Side-chain swaps in a minibinder against a bacterial Orf3-like protein

The target was the bacterial plasmid pRiA4b Orf3-like domain-containing protein.

Target sequence: MKNQIFKFRVSIDKRIYRVLEVKGGMSLYKFAETITKAYDFYFDHCFGFFNVTQGNIFDSEEVYELFTDLEDCESTPGAKGVKKEYVSAVFHPGKKMTFYFDYGDDWHFLTECLEVNEPNSQKKYPQVVEAKGKIEQYPIYDDEDEEDFDDDAFEEAINQR

Starting binder sequence: SPFDYILLRKGRRVSEVFKYKNDDGTITLKILYMKDGEFKGRTLVVSKEQAEEIIEELRELFR

Predicted structure:
């Protein structure tokens, strides 16, 4: 199972999608990163996998969130983490989940497991086997010249509280 | 959504601040940021008065 190859369609809509092949032993954290790379997104926001795929995803009862794995953070009640959960434990052919990325911009990726196959010794995993459509994470950006936020200074300020 | 959300964007680097009121009138702030390629988070629970004080201290820092 962990050595098997899980094939996914990960789509914004019918016109914009990626088809991915990943090892079943891949963590959900690495799977999230793989999806963002397939879309040329920076891996720079909080995210989760939610079992509701139509309607309000926050009605989901099966949830895997980044916050659950972070020290000093409260998790959503009932949510599992993403770093210790893996693709083959969560998905099977026909299963769909919403990959929700960026709680500010609300990116919803329908994540559907299509099939599970034995690895091909001539292929490297993970890989993008089909890509259709383009979308930009940050299409308009007027404040690019400002300095980056100083995470160390910010962390020090909140810790002195 | 379980959170109200504030996005602090400067160039490509982004820190995320989530806020909500608790039943006892305090405010929870949940902060996500990146340090050395890793996601880090903090949860802070403050009164309204403490939140106002933190805002003023931050303004002093940036004067």
């Amino acid at each position: 199972m962990k050595n098997q190859i899980f094939k996914f369609r990960v789509s914004i809509d019918k016109r914009i999608y990626r088809v991915l092949e990943v090892k079943g032993g891949m963590s959900l954290y690495k799977f999230a990163e793989t999806i963002t790379k397939a879309y040329d997104f920076y891996f720079d926001h909080c995210f989760g996998f939610f079992n509701v795929t139509q309607g309000n995803i926050f009605d989901s009862e099966e949830v895997y969130e980044l916050f659950t794995d972070l020290e000093d953070c409260e998790s959503t009640p009932g949510a599992k983490g993403v770093k210790k959960e893996y693709v083959s434990a969560v998905f099977h052919p026909g299963k769909k989940m919403t990959f929700y990325f960026d709680y500010g911009d609300d990116w919803h990726f329908l994540t559907e497991c299509l099939e599970v196959n034995e690895p091909n010794s001539q292929k490297k995993y993970p890989q993008v086997v089909e890509a259709k459509g383009k979308i930009e994470q940050y299409p308009i950006y007027d404040d690019e010249d400002e300095e980056d936020f100083d995470d160390d200074a910010f962390e020090e300020a909140i810790n002195q509280r | 959504s379980p959170f109200d959300y504030i996005l602090l964007r400067k160039g490509r680097r982004v820190s995320e601040v989530f806020k909500y009121k608790n039943d006892d009138g305090t405010i929870t702030l949940k902060i996500l940021y990146m340090k050395d390629g890793e996601f880090k988070g903090r949860t802070l629970v403050v009164s309204k008065e403490q939140a106002e004080e933190i805002i003023e201290e931050l303004r002093e820092l940036f004067r």

All structures and binding effects described here were computed, and none was measured.

In the first trial, I31L left predicted binding about unchanged. This swap in the binder's third strand only moved a branch point in an aliphatic side chain. Neither version could be placed reliably on the target, and the starting design remained the current lead.

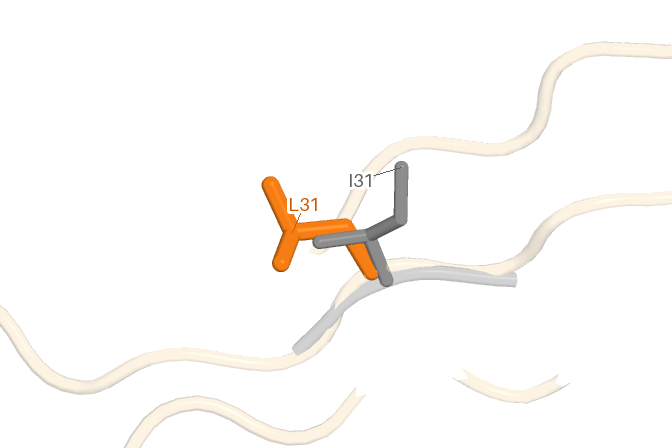
I31L, with the old binder overlaid on the new pose and no target residue near enough to draw; close-ups show old side chains in gray, new ones in orange and target residues in blue. Here and below, any dashes link polar atoms that lie close in one sampled model; the text counts only contacts that most of the models share.

The interface after Y5F/L32V/Y33W/G41A was predicted to be more stable, and this design became the current lead. A defined pose emerged, with binder Phe5 (first strand) against target Tyr103, Val32 (third strand) against Cys46, and Ala41 (fourth strand) against Leu70 and Cys73. The binder's Trp33 made no consistent contact. The new nonpolar contacts plausibly helped, although no single swap could be credited.

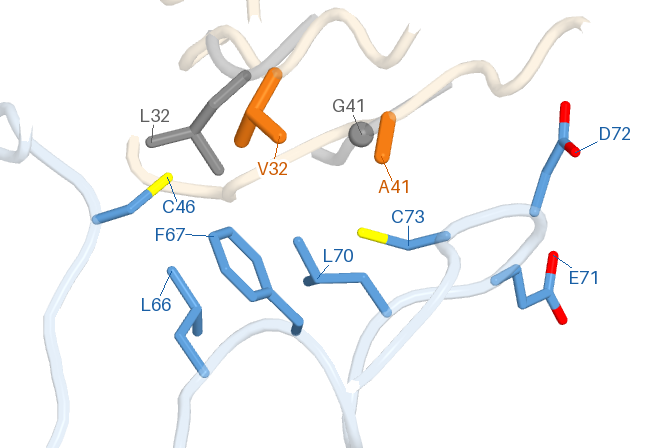
L32V and G41A near target Cys46, Phe67, Leu70 and Cys73.

K10V/G11I/R12F/F39V was a large loss for predicted binding and left no reliable pose. In the current lead, binder Lys10 met target Tyr141, loop residues Gly11 and Arg12 grazed Tyr138 and touched Tyr42, respectively, and fourth-strand Phe39 lay among Tyr29, Phe43, His45, Leu66 and Leu70. Valine probably could not fill that largely hydrophobic site, but the other swaps may also have contributed.

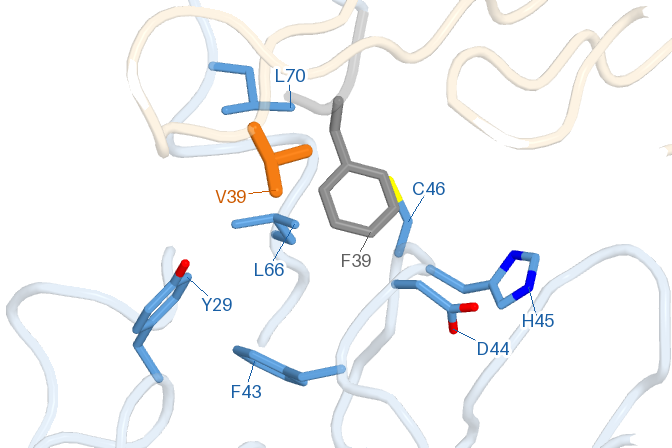
F39V among target Tyr29, Phe43, His45, Leu66 and Leu70.

Predicted binding after A41W alone was sharply reduced. The methyl group of binder Ala41 had rested against target Leu70 and Cys73, whereas the tryptophan variant had no dependable placement. The space there was probably too tight for an indole ring.

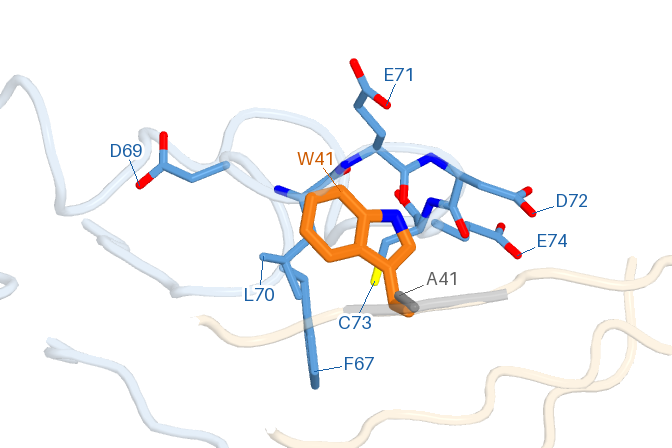
A41W overlaid on the earlier pose, near target Leu70 and Cys73.

With F18S, the modelled interface was less stable and the pose became uncertain. Phe18, in the binder's second strand, had spanned target Cys46, Phe67 and Tyr103. A small, polar serine presumably could not cover this nonpolar patch as the ring had.

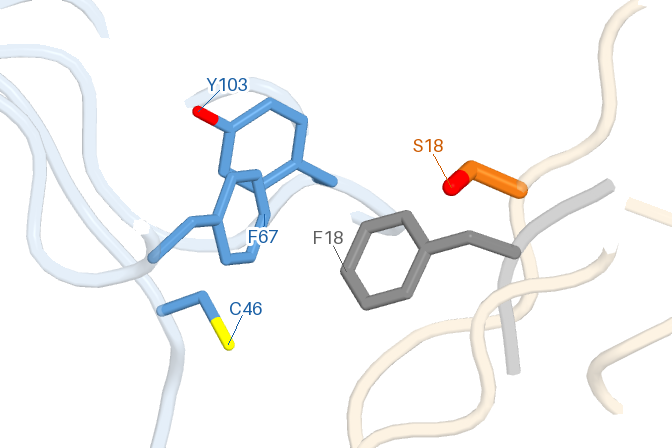
F18S overlaid on the earlier pose, beside target Cys46, Phe67 and Tyr103.

The next trial, F5M/R12H/R13L/E16R, counted as a loss for predicted binding, with no trustworthy pose. Binder Phe5 and Arg12 had contacted target Tyr103 and Tyr42, while Arg13 only brushed His45, Asp102 and Asp105. Second-strand Glu16 had hydrogen-bonded to target His45 and the Cys46 backbone, despite lying near the like-charged Asp102. Any benefit from reversing that charge may have been outweighed by losing those bonds, or by the accompanying swaps.

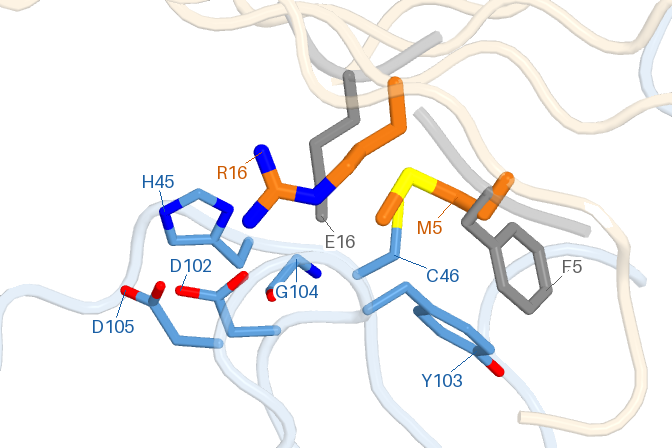
E16R and F5M overlaid on the earlier pose, near target His45, Cys46, Asp102 and Tyr103.

Computed binding after K10R/F18L/Y20D/V32K fell steeply, and no settled pose remained. Binder Lys10 had touched target Tyr141, Phe18 and Val32 had both met Cys46, and second-strand Tyr20 had hydrogen-bonded to Glu74. The swaps removed the ring at position 18, brought an acid near Glu74 and put a charge at a nonpolar contact, any of which could have been costly.

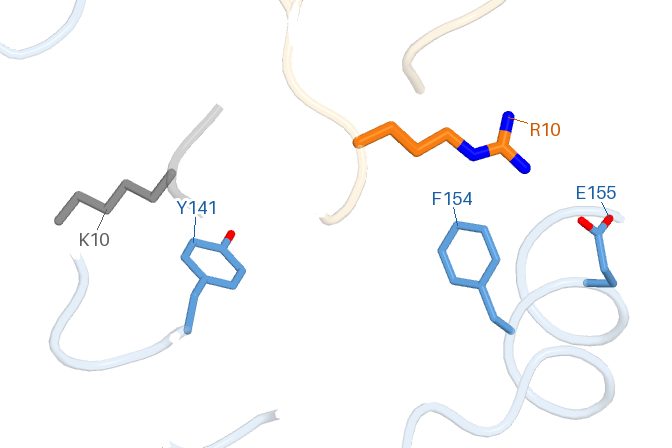
K10R overlaid on the earlier pose, near target Tyr141, Phe154 and Glu155.

The interface after T43K was predicted to be less stable, and its geometry was unresolved. In the binder's fourth strand, Thr43 had paired backbone to backbone with target Asp72 and also hydrogen-bonded to the main chain of Asp72 and Glu74. Lysine might seem suited to these acidic neighbours, but the short, strand-favoring threonine probably served their backbone better.

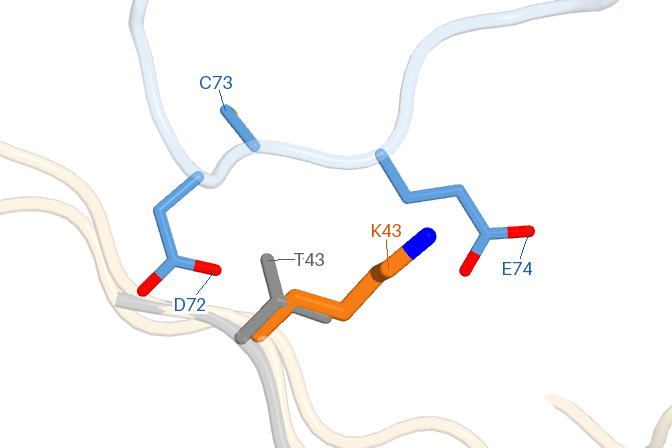
T43K overlaid on the earlier pose, beside target Asp72, Cys73 and Glu74.

V32I amounted to a loss for modelled binding. Binder Val32 had touched only target Cys46, and isoleucine also reached Phe67 and Leu70. However, the pose shifted, costing the binder its Tyr20 packing with target Glu74, its Lys30 contact with Phe67 and its Thr43 hydrogen bond to the Glu74 backbone. One extra carbon apparently gained local contact at the expense of the surrounding fit.

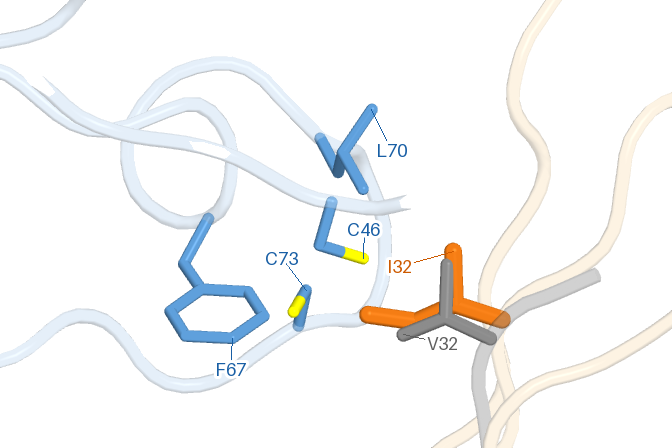
V32I near target Cys46, Phe67, Leu70 and Cys73.

Predicted binding after E16D/F18Q/F39A/A41G was greatly reduced, and the binder could not be reliably positioned. The swaps shortened the acid that had bonded to target His45, removed the rings that had met Phe67 and Tyr29, and deleted the methyl beside Leu70 and Cys73. Lost surface complementarity was the likely cause, though the individual costs could not be separated.

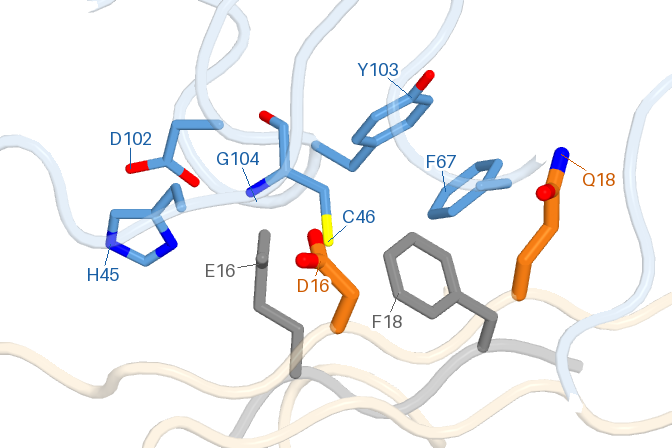
E16D and F18Q overlaid on the earlier pose, near target His45, Cys46, Phe67 and Tyr103.

After V32M, the computed interface was far less stable. A long, flexible side chain replaced the compact binder valine beside target Cys46, and no clear pose survived. Together with the isoleucine result, this suggested that the site had little room beyond valine.

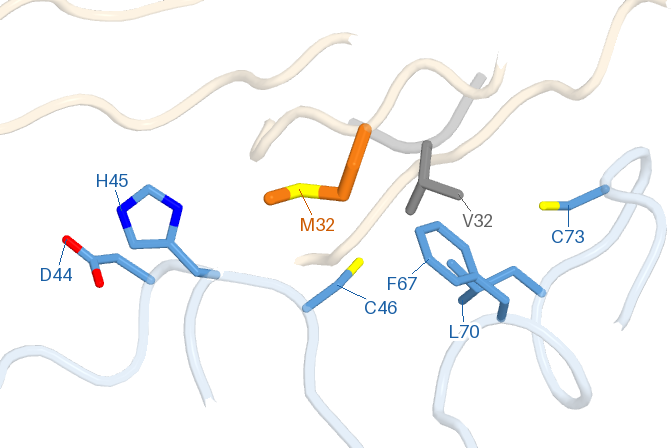
V32M near target His45, Cys46, Phe67 and Leu70.

V14I was a large gain for predicted binding and became the current lead. Val14, in the binder's second strand, had made no lasting contact, whereas isoleucine reached target Asp44 and His45. The pose shifted, bringing binder Phe5 against target Gly104 and letting Arg9 pack with and hydrogen-bond to Tyr138, while Tyr20 and Thr43 lost their bonds to Glu74. Here an added carbon seemed to fill a gap and seat the binder better overall.

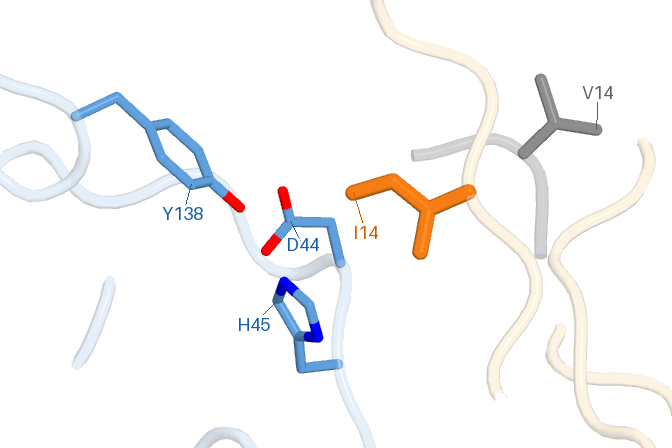
V14I near target Asp44, His45 and Tyr138, with the old binder overlaid on the new pose.

Modelled binding after F39L dropped sharply. Binder Leu39 still touched target Phe43, Asp44 and Leu66, and added Phe47 and a backbone hydrogen bond to Tyr29, but lacked the ring's packing with Tyr29, His45 and Leu70. Binder Arg12 gained a hydrogen bond to target Tyr42, while Arg9 lost those to Tyr138 and Tyr141, and Ala41 left Cys73. Hydrophobicity alone appeared insufficient at a site suited to a broad, flat ring.

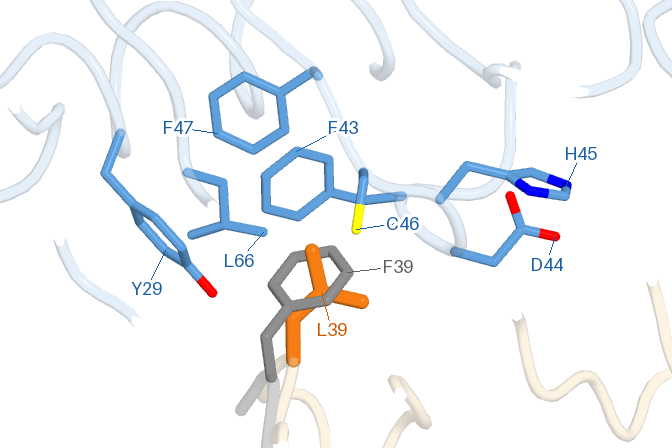
F39L among target Tyr29, Phe43, His45, Phe47 and Leu66.

The interface after F3A/F5Q/K40E/E57D was predicted to be much less stable, with no credible pose. Binder Phe3, in the N-terminal loop, and Phe5 had both lain against target Tyr103, Lys40 had only skimmed Leu70, and helical Glu57 had touched Ala157 and formed a salt bridge with Arg161. Losing both rings was a plausible cause, as was shortening the bridging acid or adding negative charge against an acidic target.

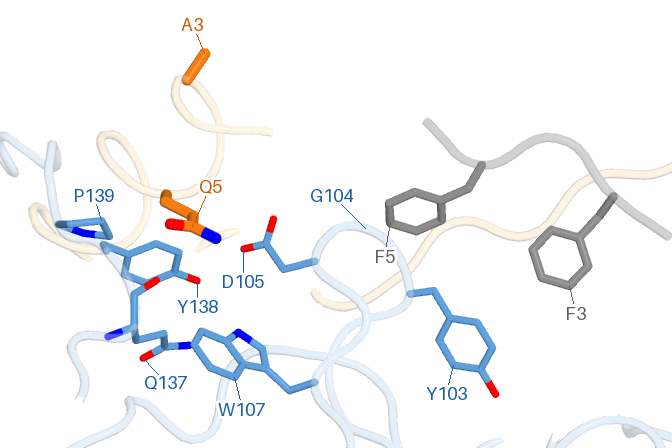
F5Q and F3A overlaid on the earlier pose, near target Tyr103, Gly104 and Tyr138.

F3Y/Y20R was a gain for computed binding and was kept as the current lead. Binder residue 3 exchanged its contact with target Tyr103 for a hydrogen bond to Glu74, and Arg20 formed a salt bridge with the same glutamate, where Tyr20 no longer had a stable partner. Binder Ser1 and Leu7 gained contacts with target Phe58 and His45, and Thr43 regained its bond to the Glu74 backbone but lost packing with Asp72. A hydroxyl and a positive charge both suited the carboxylate, although neither swap was tested alone.

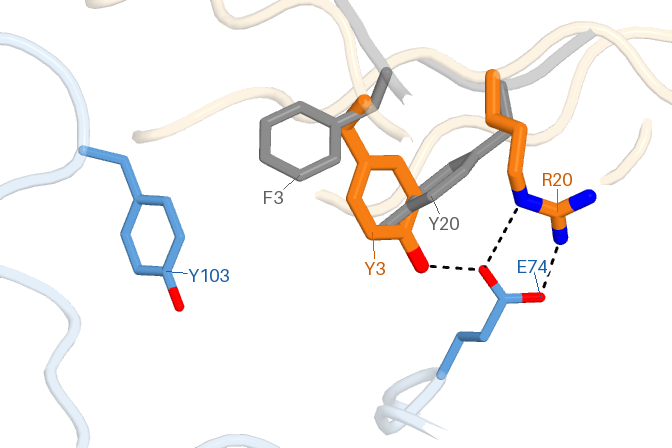
F3Y and Y20R near target Glu74 and Tyr103.

Predicted binding after F62D was heavily reduced. Phe62, in the binder's helix, had nestled against target Phe149 and Phe154, whereas aspartate touched only Phe149. New contacts, including a salt bridge from binder Arg12 to target Asp44, did not compensate, and binder Leu7, Arg9 and Arg13 lost packing with His45, Tyr138 and Phe149, respectively. A carboxylate was probably a poor match for aromatic residues set in an acidic tail.

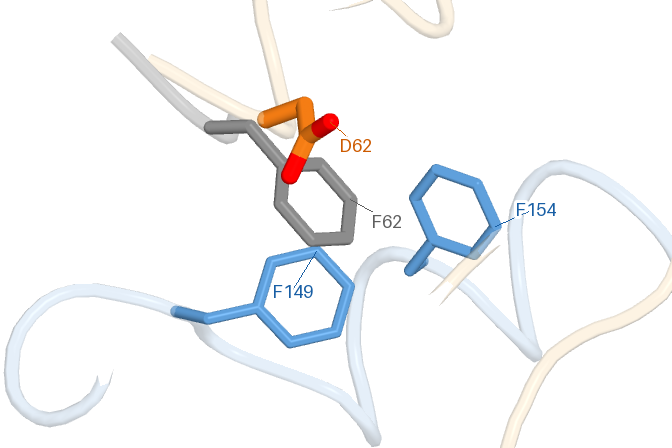
F62D beside target Phe149 and Phe154.

The best design overall carried F3Y/Y5F/V14I/Y20R/L32V/Y33W/G41A. It had a confidently modelled interface and was predicted to bind far better than the starting design.

Final binder sequence: SPYDFILLRKGRRISEVFKRKNDDGTITLKIVWMKDGEFKARTLVVSKEQAEEIIEELRELFR

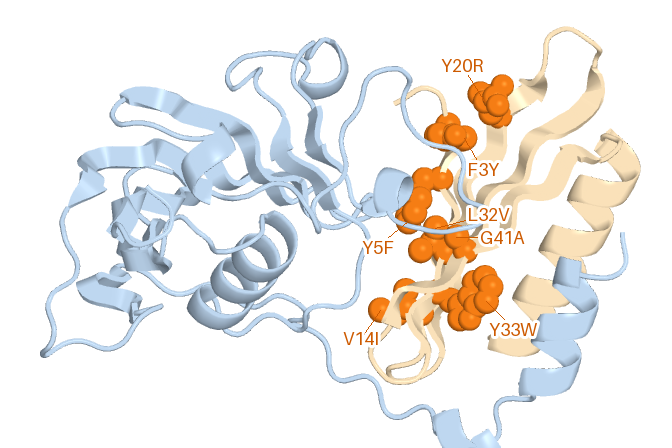
The final complex, with the target in pale blue, the binder in pale orange and side chains that differ from the start as orange spheres.

For this target, the predictions favored a closely fitted nonpolar strand surface. It used phenylalanine at binder position 39 for the site around target Tyr29, Phe43 and Leu70, phenylalanine at 18 for Cys46, Phe67 and Tyr103, and isoleucine at 14 for Asp44 and His45, with compact valine at 32 and alanine at 41. Binder Phe62 covered target Phe149 and Phe154, with Trp33, Leu58 and Leu61 also meeting Phe154 in the final model.

The favored polar groups were binder Thr43 along the target's Asp72–Glu74 backbone and the Tyr3 and Arg20 pair at Glu74. Binder Glu16 at target His45, Glu57 at Arg161 and Phe5 at Tyr103 also appeared useful, but were changed only in combination with other swaps. The predictions argued against shrinking the rings at binder positions 18 and 39, enlarging 32, or placing a bulky residue at 41, lysine at 43 or an acid at 62.